Researcher: An exposed strand edge offers backbone hydrogen bonds, while the helix beside it mixes greasy, polar and charged side chains. How does a minibinder satisfy both on electron transport complex subunit RsxG from a Synergistales bacterium?

The target is: MGYNLTVTPKGYGGLIEMVVGIDDEGKLIDIKILSHTETPGLGAKAADPAFSDQFEKKNVDRIVITKSAPTEENEVQAISGATITSSAVADGVNTALEYWSKNLKGEGNK

The starting design is: SNRRWIYTLALYRMGEPPLGQKPSKSLRAIRREYRKMDRFARRRGYRDVLDYAEKTGYQLVSVTYLQ

Predicted complex (target, then binder):
Amino acid sequence: MGYNLTVTPKGYGGLIEMVVGIDDEGKLIDIKILSHTETPGLGAKAADPAFSDQFEKKNVDRIVITKSAPTEENEVQAISGATITSSAVADGVNTALEYWSKNLKGEGNK
Amino acid sequence: SNRRWIYTLALYRMGEPPLGQKPSKSLRAIRREYRKMDRFARRRGYRDVLDYAEKTGYQLVSVTYLQ
């Protein structure tokens, strides 16, 4: 079982509201973009599976955005032309992972 | 054992302790805390808690957890 953490990183156009799924072992399960005011055709693609699926099923402490094809498990490829939005989504995930690690770890064992 | 949803709401910045409420089994309690956070932000000249978070570098973190 696990945790759903809703976070609000600052994107290009404003806050992005998103859910980060983390299991009882700290594995990043998935993300879902709930709302945003990012630019259509650019940052708005953060909700597209081509970008959001990259966050699924990762055993990492932190996500790093890369412009090139990912070579490490903690890397996610940026949306072309929307590095600020991509970094904001990663910031939301990293905030959720740290929040879990420092404030929630161990709660699922009860 | 019975599974029960646990909810939390906090303002959070990485590297800092959360500012927020205790875990609760009640969505009504969480909504009440959200309204209190909005009032806190408005007293400080922000539009609402999300405006406060955006301008200060906090994120509003809401957690749901099945126990």
């Amino acid at each position: 079982m696990g945790y759903n953490l809703t976070v609000t990183p600052k994107g290009y156009g404003g806050l992005i509201e998103m859910v980060v799924g983390i299991d009882d072992e700290g594995k990043l399960i998935d993300i879902k973009i709930l709302s945003h005011t990012e630019t259509p055709g650019l940052g708005a693609k953060a909700a597209d599976p081509a970008f959001s699926d990259q966050f699924e099923k990762k055993n990492v402490d932190r996500i790093v955005i890369t412009k090139s094809a990912p070579t490490e498990e903690n890397e996610v490829q940026a949306i072309s032309g929307a590095t600020i939005t991509s970094s904001a989504v990663a910031d939301g995930v990293n905030t959720a992972l740290e929040y879990w690690s420092k404030n929630l770890k161990g709660e699922g064992n009860k | 054992s019975n599974r029960r949803w646990i909810y939390t709401l906090a303002l959070y910045r990485m590297g800092e302790p959360p500012l927020g409420q205790k875990p609760s089994k009640s969505l009504r309690a969480i909504r009440r805390e959200y309204r209190k956070m909005d009032r806190f932000a408005r007293r400080r000249g922000y539009r609402d808690v999300l405006d406060y978070a955006e301008k200060t570098g906090y994120q509003l973190v809401s957690v749901t957890y099945l126990q």

Modeller: All structures and changes in binding here are predictions; none is a measurement. The binder's third strand pairs with the target backbone at N4, T6 and T8, while its first strand and the following loop cover the target helix around T95, E98 and Y99.

Researcher: The first round is Q59S, in the binder's third strand. What happens?

Modeller: It ranks far worse than the start. Glutamine lies against target T8, P9 and T95 and hydrogen-bonds to D91, T95 and the T8 backbone. Serine keeps only the backbone bond, and is probably too short to link that loop to the helix.

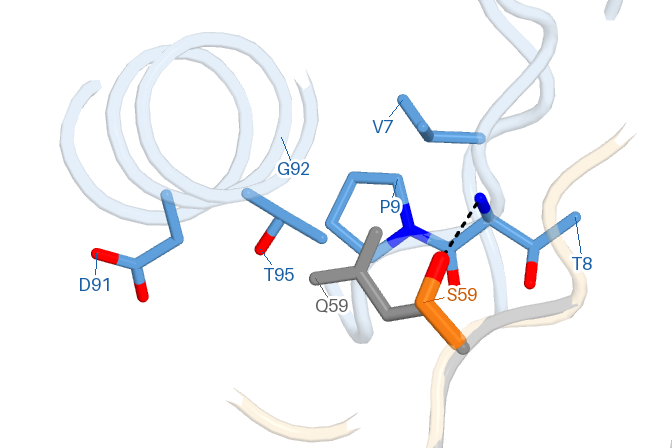
Q59S near target T8, P9, D91 and T95, with the old side chain gray, the new one orange and target residues blue. Each close-up shows one of several predicted models, with close polar atoms joined by dashes; the discussion ignores those that don't recur across predictions.

Researcher: And L60E, next door?

Modeller: That also ranks far worse. Either residue makes a backbone hydrogen bond to target T8, so the contacts don't explain it. Leucine may support the binder's own fold in a way that charged glutamate cannot.

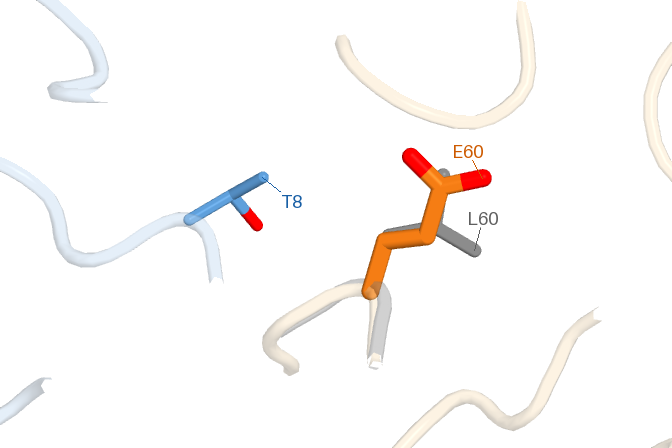
L60E beside target T8.

Researcher: What about A10I, in the first strand?

Modeller: It ranks about the same, so the start remains the running best. Alanine only grazes target Y99, whereas isoleucine rests against it. However, binder V61 loses Y99 and binder P18 loses target N103, which may cancel the gain.

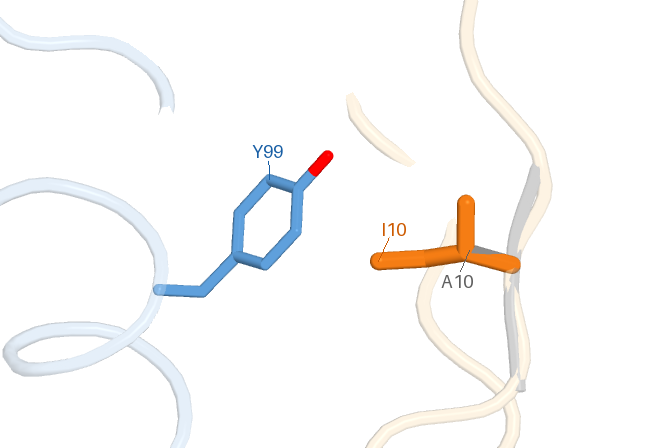
A10I beside target Y99.

Researcher: How does V63S fare, in the third strand?

Modeller: It ranks better and becomes the running best. Valine touches target Y3, L5, Y99 and L104, and serine retains only L5. Meanwhile, binder W5 settles against target Y3 and L104, and binder R3 against target G108. The smaller side chain may make room for tryptophan on this hydrophobic patch.

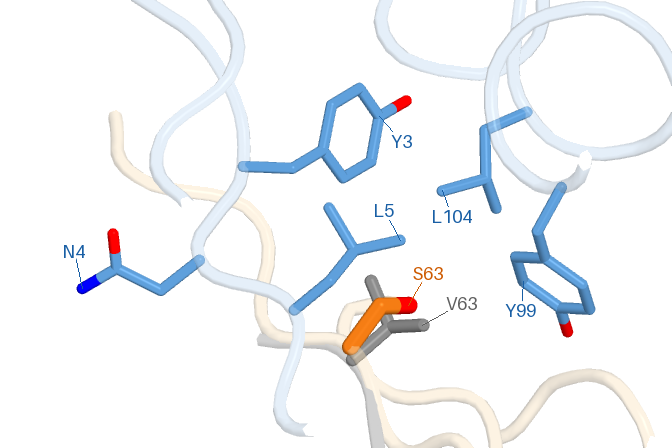
V63S among target Y3, L5, Y99 and L104.

Researcher: With S63 carried forward, what does R3K+R13M do in the binder's loops?

Modeller: The pair ranks far worse, and the binder can no longer be placed reliably. Beforehand, R3 touches target G108 and hydrogen-bonds to its backbone, while R13 has no lasting target contact. Lysine keeps the charge but lacks arginine's broad hydrogen-bonding group; still, either replacement could be responsible.

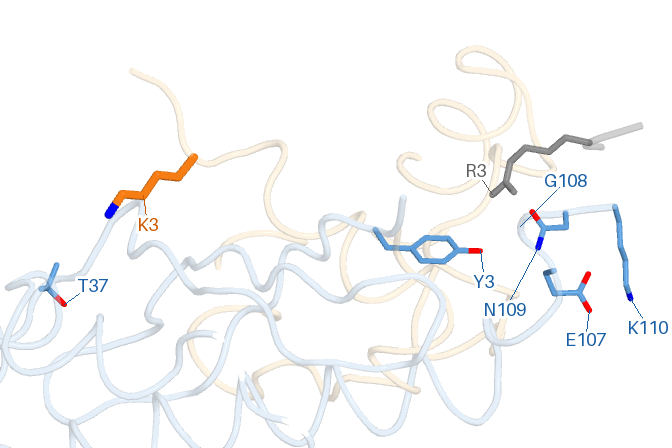
R3K, laid onto the earlier design's pose, near target Y3, E107, G108 and K110.

Researcher: And N2P+G15F, also in loops?

Modeller: This round ranks far worse, with no dependable arrangement of the complex. In the running best, N2 just brushes target K110, and the G15 backbone hydrogen-bonds to target E98. Proline restricts the backbone, and phenylalanine disfavors turns that glycine allows, so either might distort its loop.

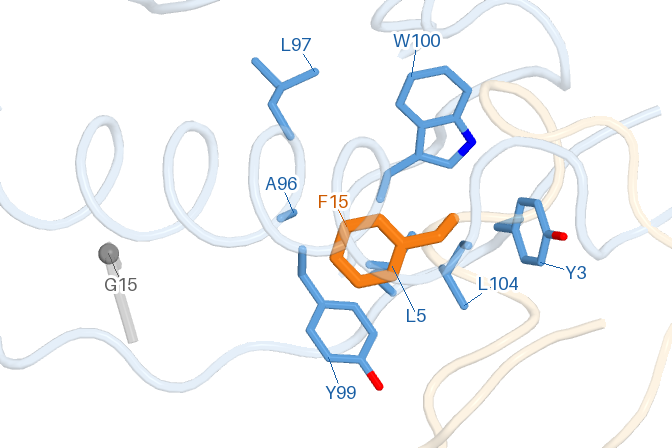
G15F, laid onto the earlier design's pose, with target Y3, L5, Y99, W100 and L104.

Researcher: What comes of Y12L+Q67I, in the first and third strands?

Modeller: It ranks far worse, and where the binder sits becomes uncertain. Y12 lies against target T95 and Y99 and hydrogen-bonds to E98, a bond that a leucine side chain cannot make. Q67 only skims target M1. That makes the tyrosine the likelier loss, though the pair doesn't isolate it.

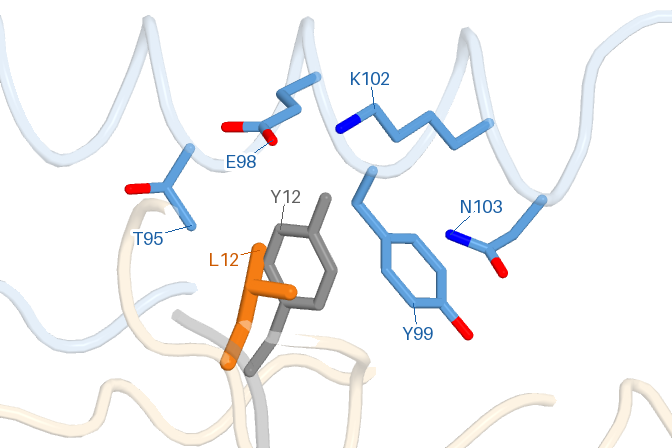
Y12L near target T95, E98 and Y99.

Researcher: What about M14R, in the loop after the first strand?

Modeller: The design ranks worse. Arginine keeps methionine's contacts with target N94, T95 and E98 and adds a salt bridge to D91. Binder A10 and Y12 gain helix contacts too, but W5 leaves target Y3 and L104, and R3 stops resting on target G108. Those losses may outweigh an exposed salt bridge, for which water competes.

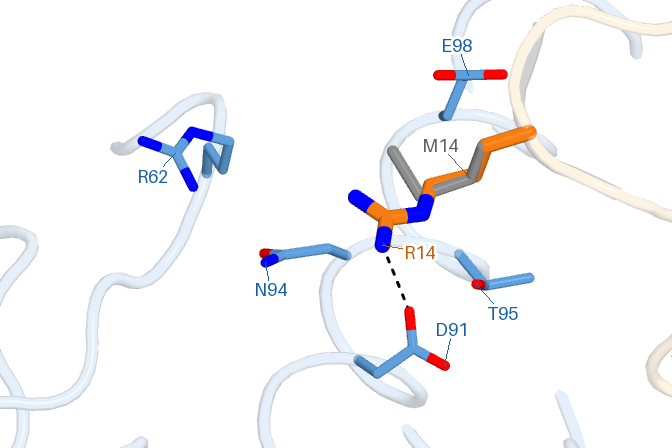
M14R near target R62, D91, N94, T95 and E98.

Researcher: And M14R+G20F, which adds a replacement in the second strand?

Modeller: Together they rank better, and both join S63 in the running best. R14 again pairs with target D91 and lies along N94, T95 and E98, though close to the like charge of target R62. Binder Q21 gains hydrogen bonds to target Y99 and N103, and binder A10 meets Y99. Binder P18 loosens from Y99 and N103, and binder T8 loses its bond to Y99.

Since M14R alone ranks worse, G20F appears to make the difference. Neither glycine nor phenylalanine holds a target contact there, so the effect is presumably indirect, perhaps through the positioning of the second strand.

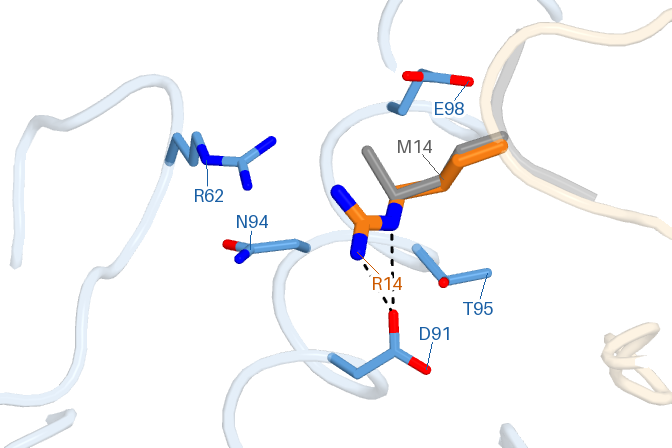
M14R with target R62, D91, N94, T95 and E98 around it.

Researcher: From there, how does Y12L+Y65L do, in the first and third strands?

Modeller: It ranks worse. L12 keeps target Y99 but gives up T95 and the hydrogen bond to E98. L65 keeps target Y3 but loses E107. Binder Q59 also loses its bond to the target T8 backbone. New salt bridges from binder R3 and R4, to target D24 and E107 respectively, apparently don't compensate. Tyrosine's reach may matter at either position.

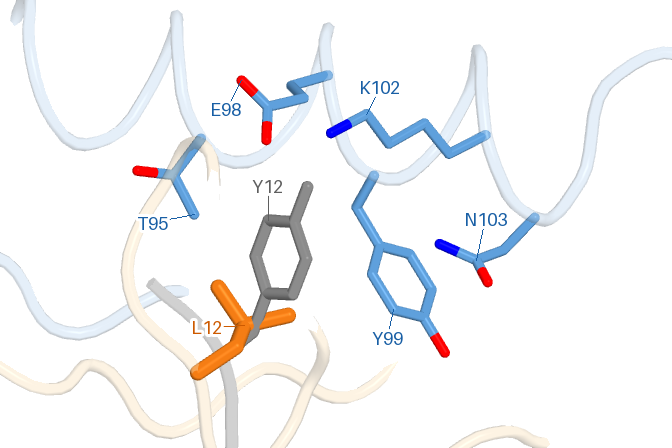
Y12L alongside target T95, E98 and Y99.

Researcher: What about Q21M+S62W, in the second and third strands?

Modeller: This pair ranks worse. Methionine touches target Y99 and N103 but cannot reproduce glutamine's hydrogen bonds to them. Tryptophan preserves the backbone pairing with target T6 and adds side-chain contact, while binder T8 and P18 regain helix contacts. The cost could lie in the lost polar bonds or in the bulky ring.

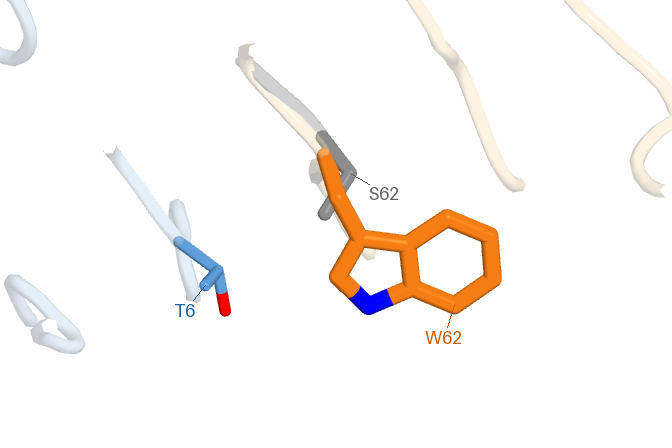
S62W beside target T6.

Researcher: And T8E+P18A, in the binder's first strand and the following loop?

Modeller: The ranking is essentially unchanged, and neither is kept. Threonine only grazes target Y99 and L104, whereas glutamate lies against Y99 and hydrogen-bonds to it. Alanine gives up proline's faint touch on target Y99 and N103, and binder S63 loses target L5. Gains and losses may balance.

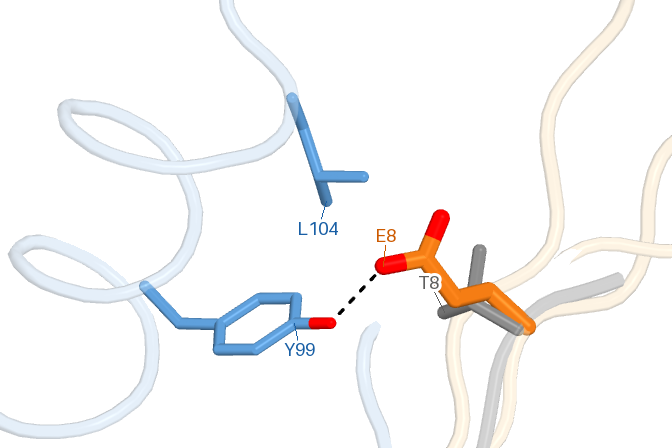
Binder replacement T8E near target Y99 and L104.

Researcher: What does Y12E do in the first strand?

Modeller: It ranks far worse. Glutamate still touches target Y99 but loses T95 and the hydrogen bond to E98, and it brings negative charge toward that acidic residue. This single replacement suggests that tyrosine's ring and hydroxyl suit the site, consistent with both leucine-containing pairs.

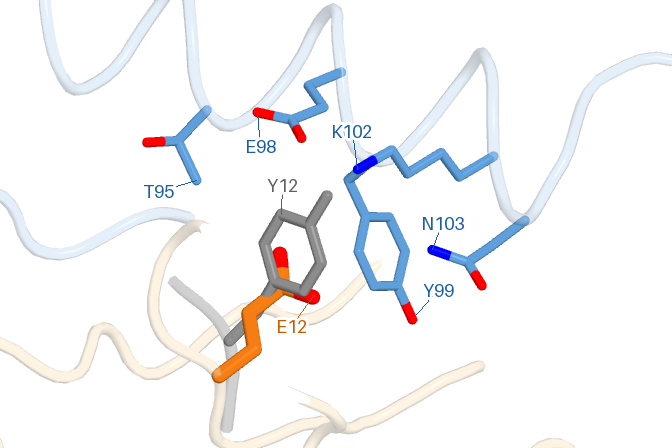
Y12E near target T95, E98 and Y99.

Researcher: How about R14S, in the loop?

Modeller: Serine ranks worse. It hydrogen-bonds to target E98, but gives up the D91 salt bridge and the packing along N94, T95 and E98. Relief from the nearby charge of target R62 seems not to repay that.

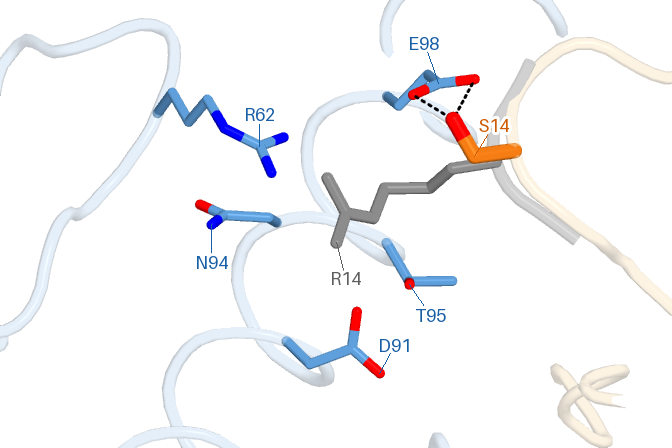
R14S near target R62, D91, N94, T95 and E98.

Researcher: And T8V+V61W, in the binder's first and third strands?

Modeller: That round ranks far worse, leaving no trustworthy placement of the binder. In the running best, V61 fits against target V7 and Y99, while binder T8 hardly reaches target Y99 and L104. Tryptophan may be too large for the space between strand and helix, but T8V could contribute.

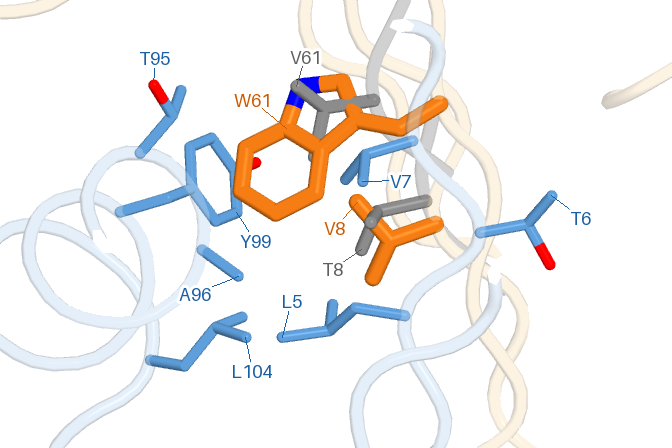
T8V+V61W near target L5, V7, T95, Y99 and L104.

Researcher: What happens with Q67N, at the binder's C-terminus?

Modeller: It ranks level with the running best, so glutamine stays. Q67 hydrogen-bonds to the side chain and backbone of target E107 and touches K110. The shorter asparagine merely brushes target M1, while binder R3 gains a bond to target Y3. These terminal contacts seem dispensable.

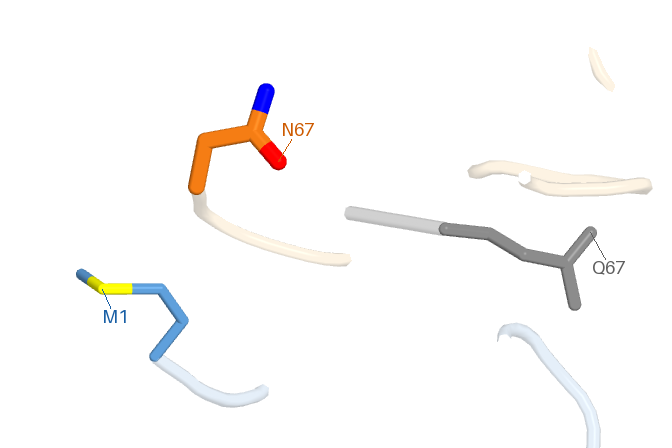
Q67N near target M1, with the old binder laid onto the new pose.

Researcher: And R14M, restoring the loop's methionine with F20 present?

Modeller: It ranks about the same, and arginine stays. Methionine keeps the packing on target N94, T95 and E98, shedding both the attraction to D91 and the likely repulsion from R62. Given serine's result, length appears to matter more than charge here.

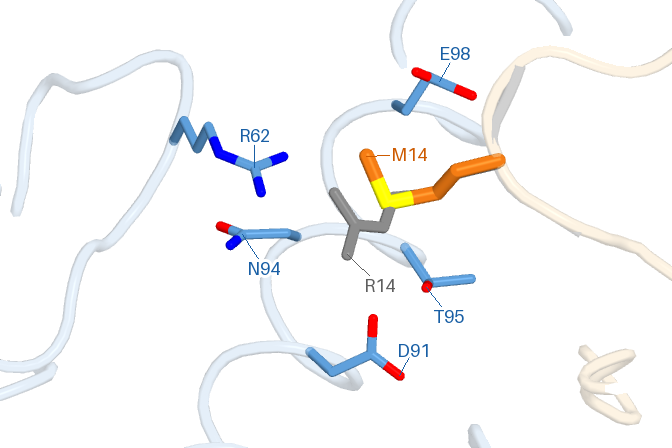
R14M near target R62, D91, N94, T95 and E98.

Researcher: Which design is best overall?

Modeller: The one carrying M14R+G20F+V63S. It ranks far better than the start, and its interface is predicted with confidence.

Its sequence is: SNRRWIYTLALYRRGEPPLFQKPSKSLRAIRREYRKMDRFARRRGYRDVLDYAEKTGYQLVSSTYLQ

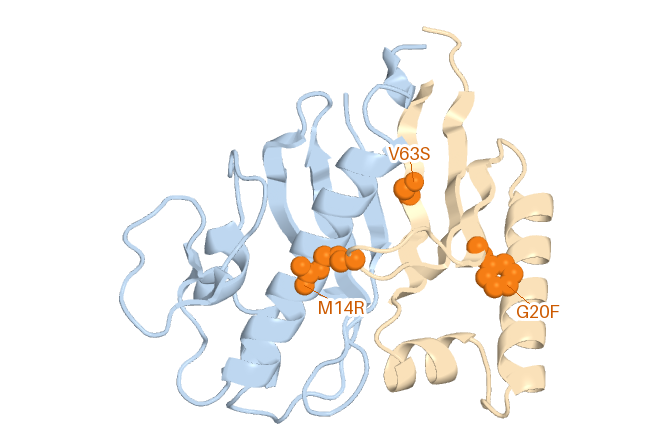
The whole final complex, with the target pale blue, the binder pale orange and side chains that differ from the start as orange spheres.

Researcher: So what does this target want from a binder?

Modeller: The predictions favor a strand that pairs through binder positions 60, 62 and 64 with target T8, T6 and N4, together with side chains that reach the helix. Those are glutamine at 59 for target D91 and T95, tyrosine at 12 for target T95, E98 and Y99, and a long residue, arginine or methionine, at 14. They also favor a small serine at 63 and, apparently for indirect reasons, leucine at 60 and phenylalanine at 20.

They disfavor glutamate at binder 12 or 60 and serine at 14 or 59. Keeping binder G15, Q21, V61 and Y65 looks prudent, although that evidence comes only from paired replacements. Extra contact with target Y99 is not enough by itself to improve predicted binding, so each new contact needs weighing against what it displaces.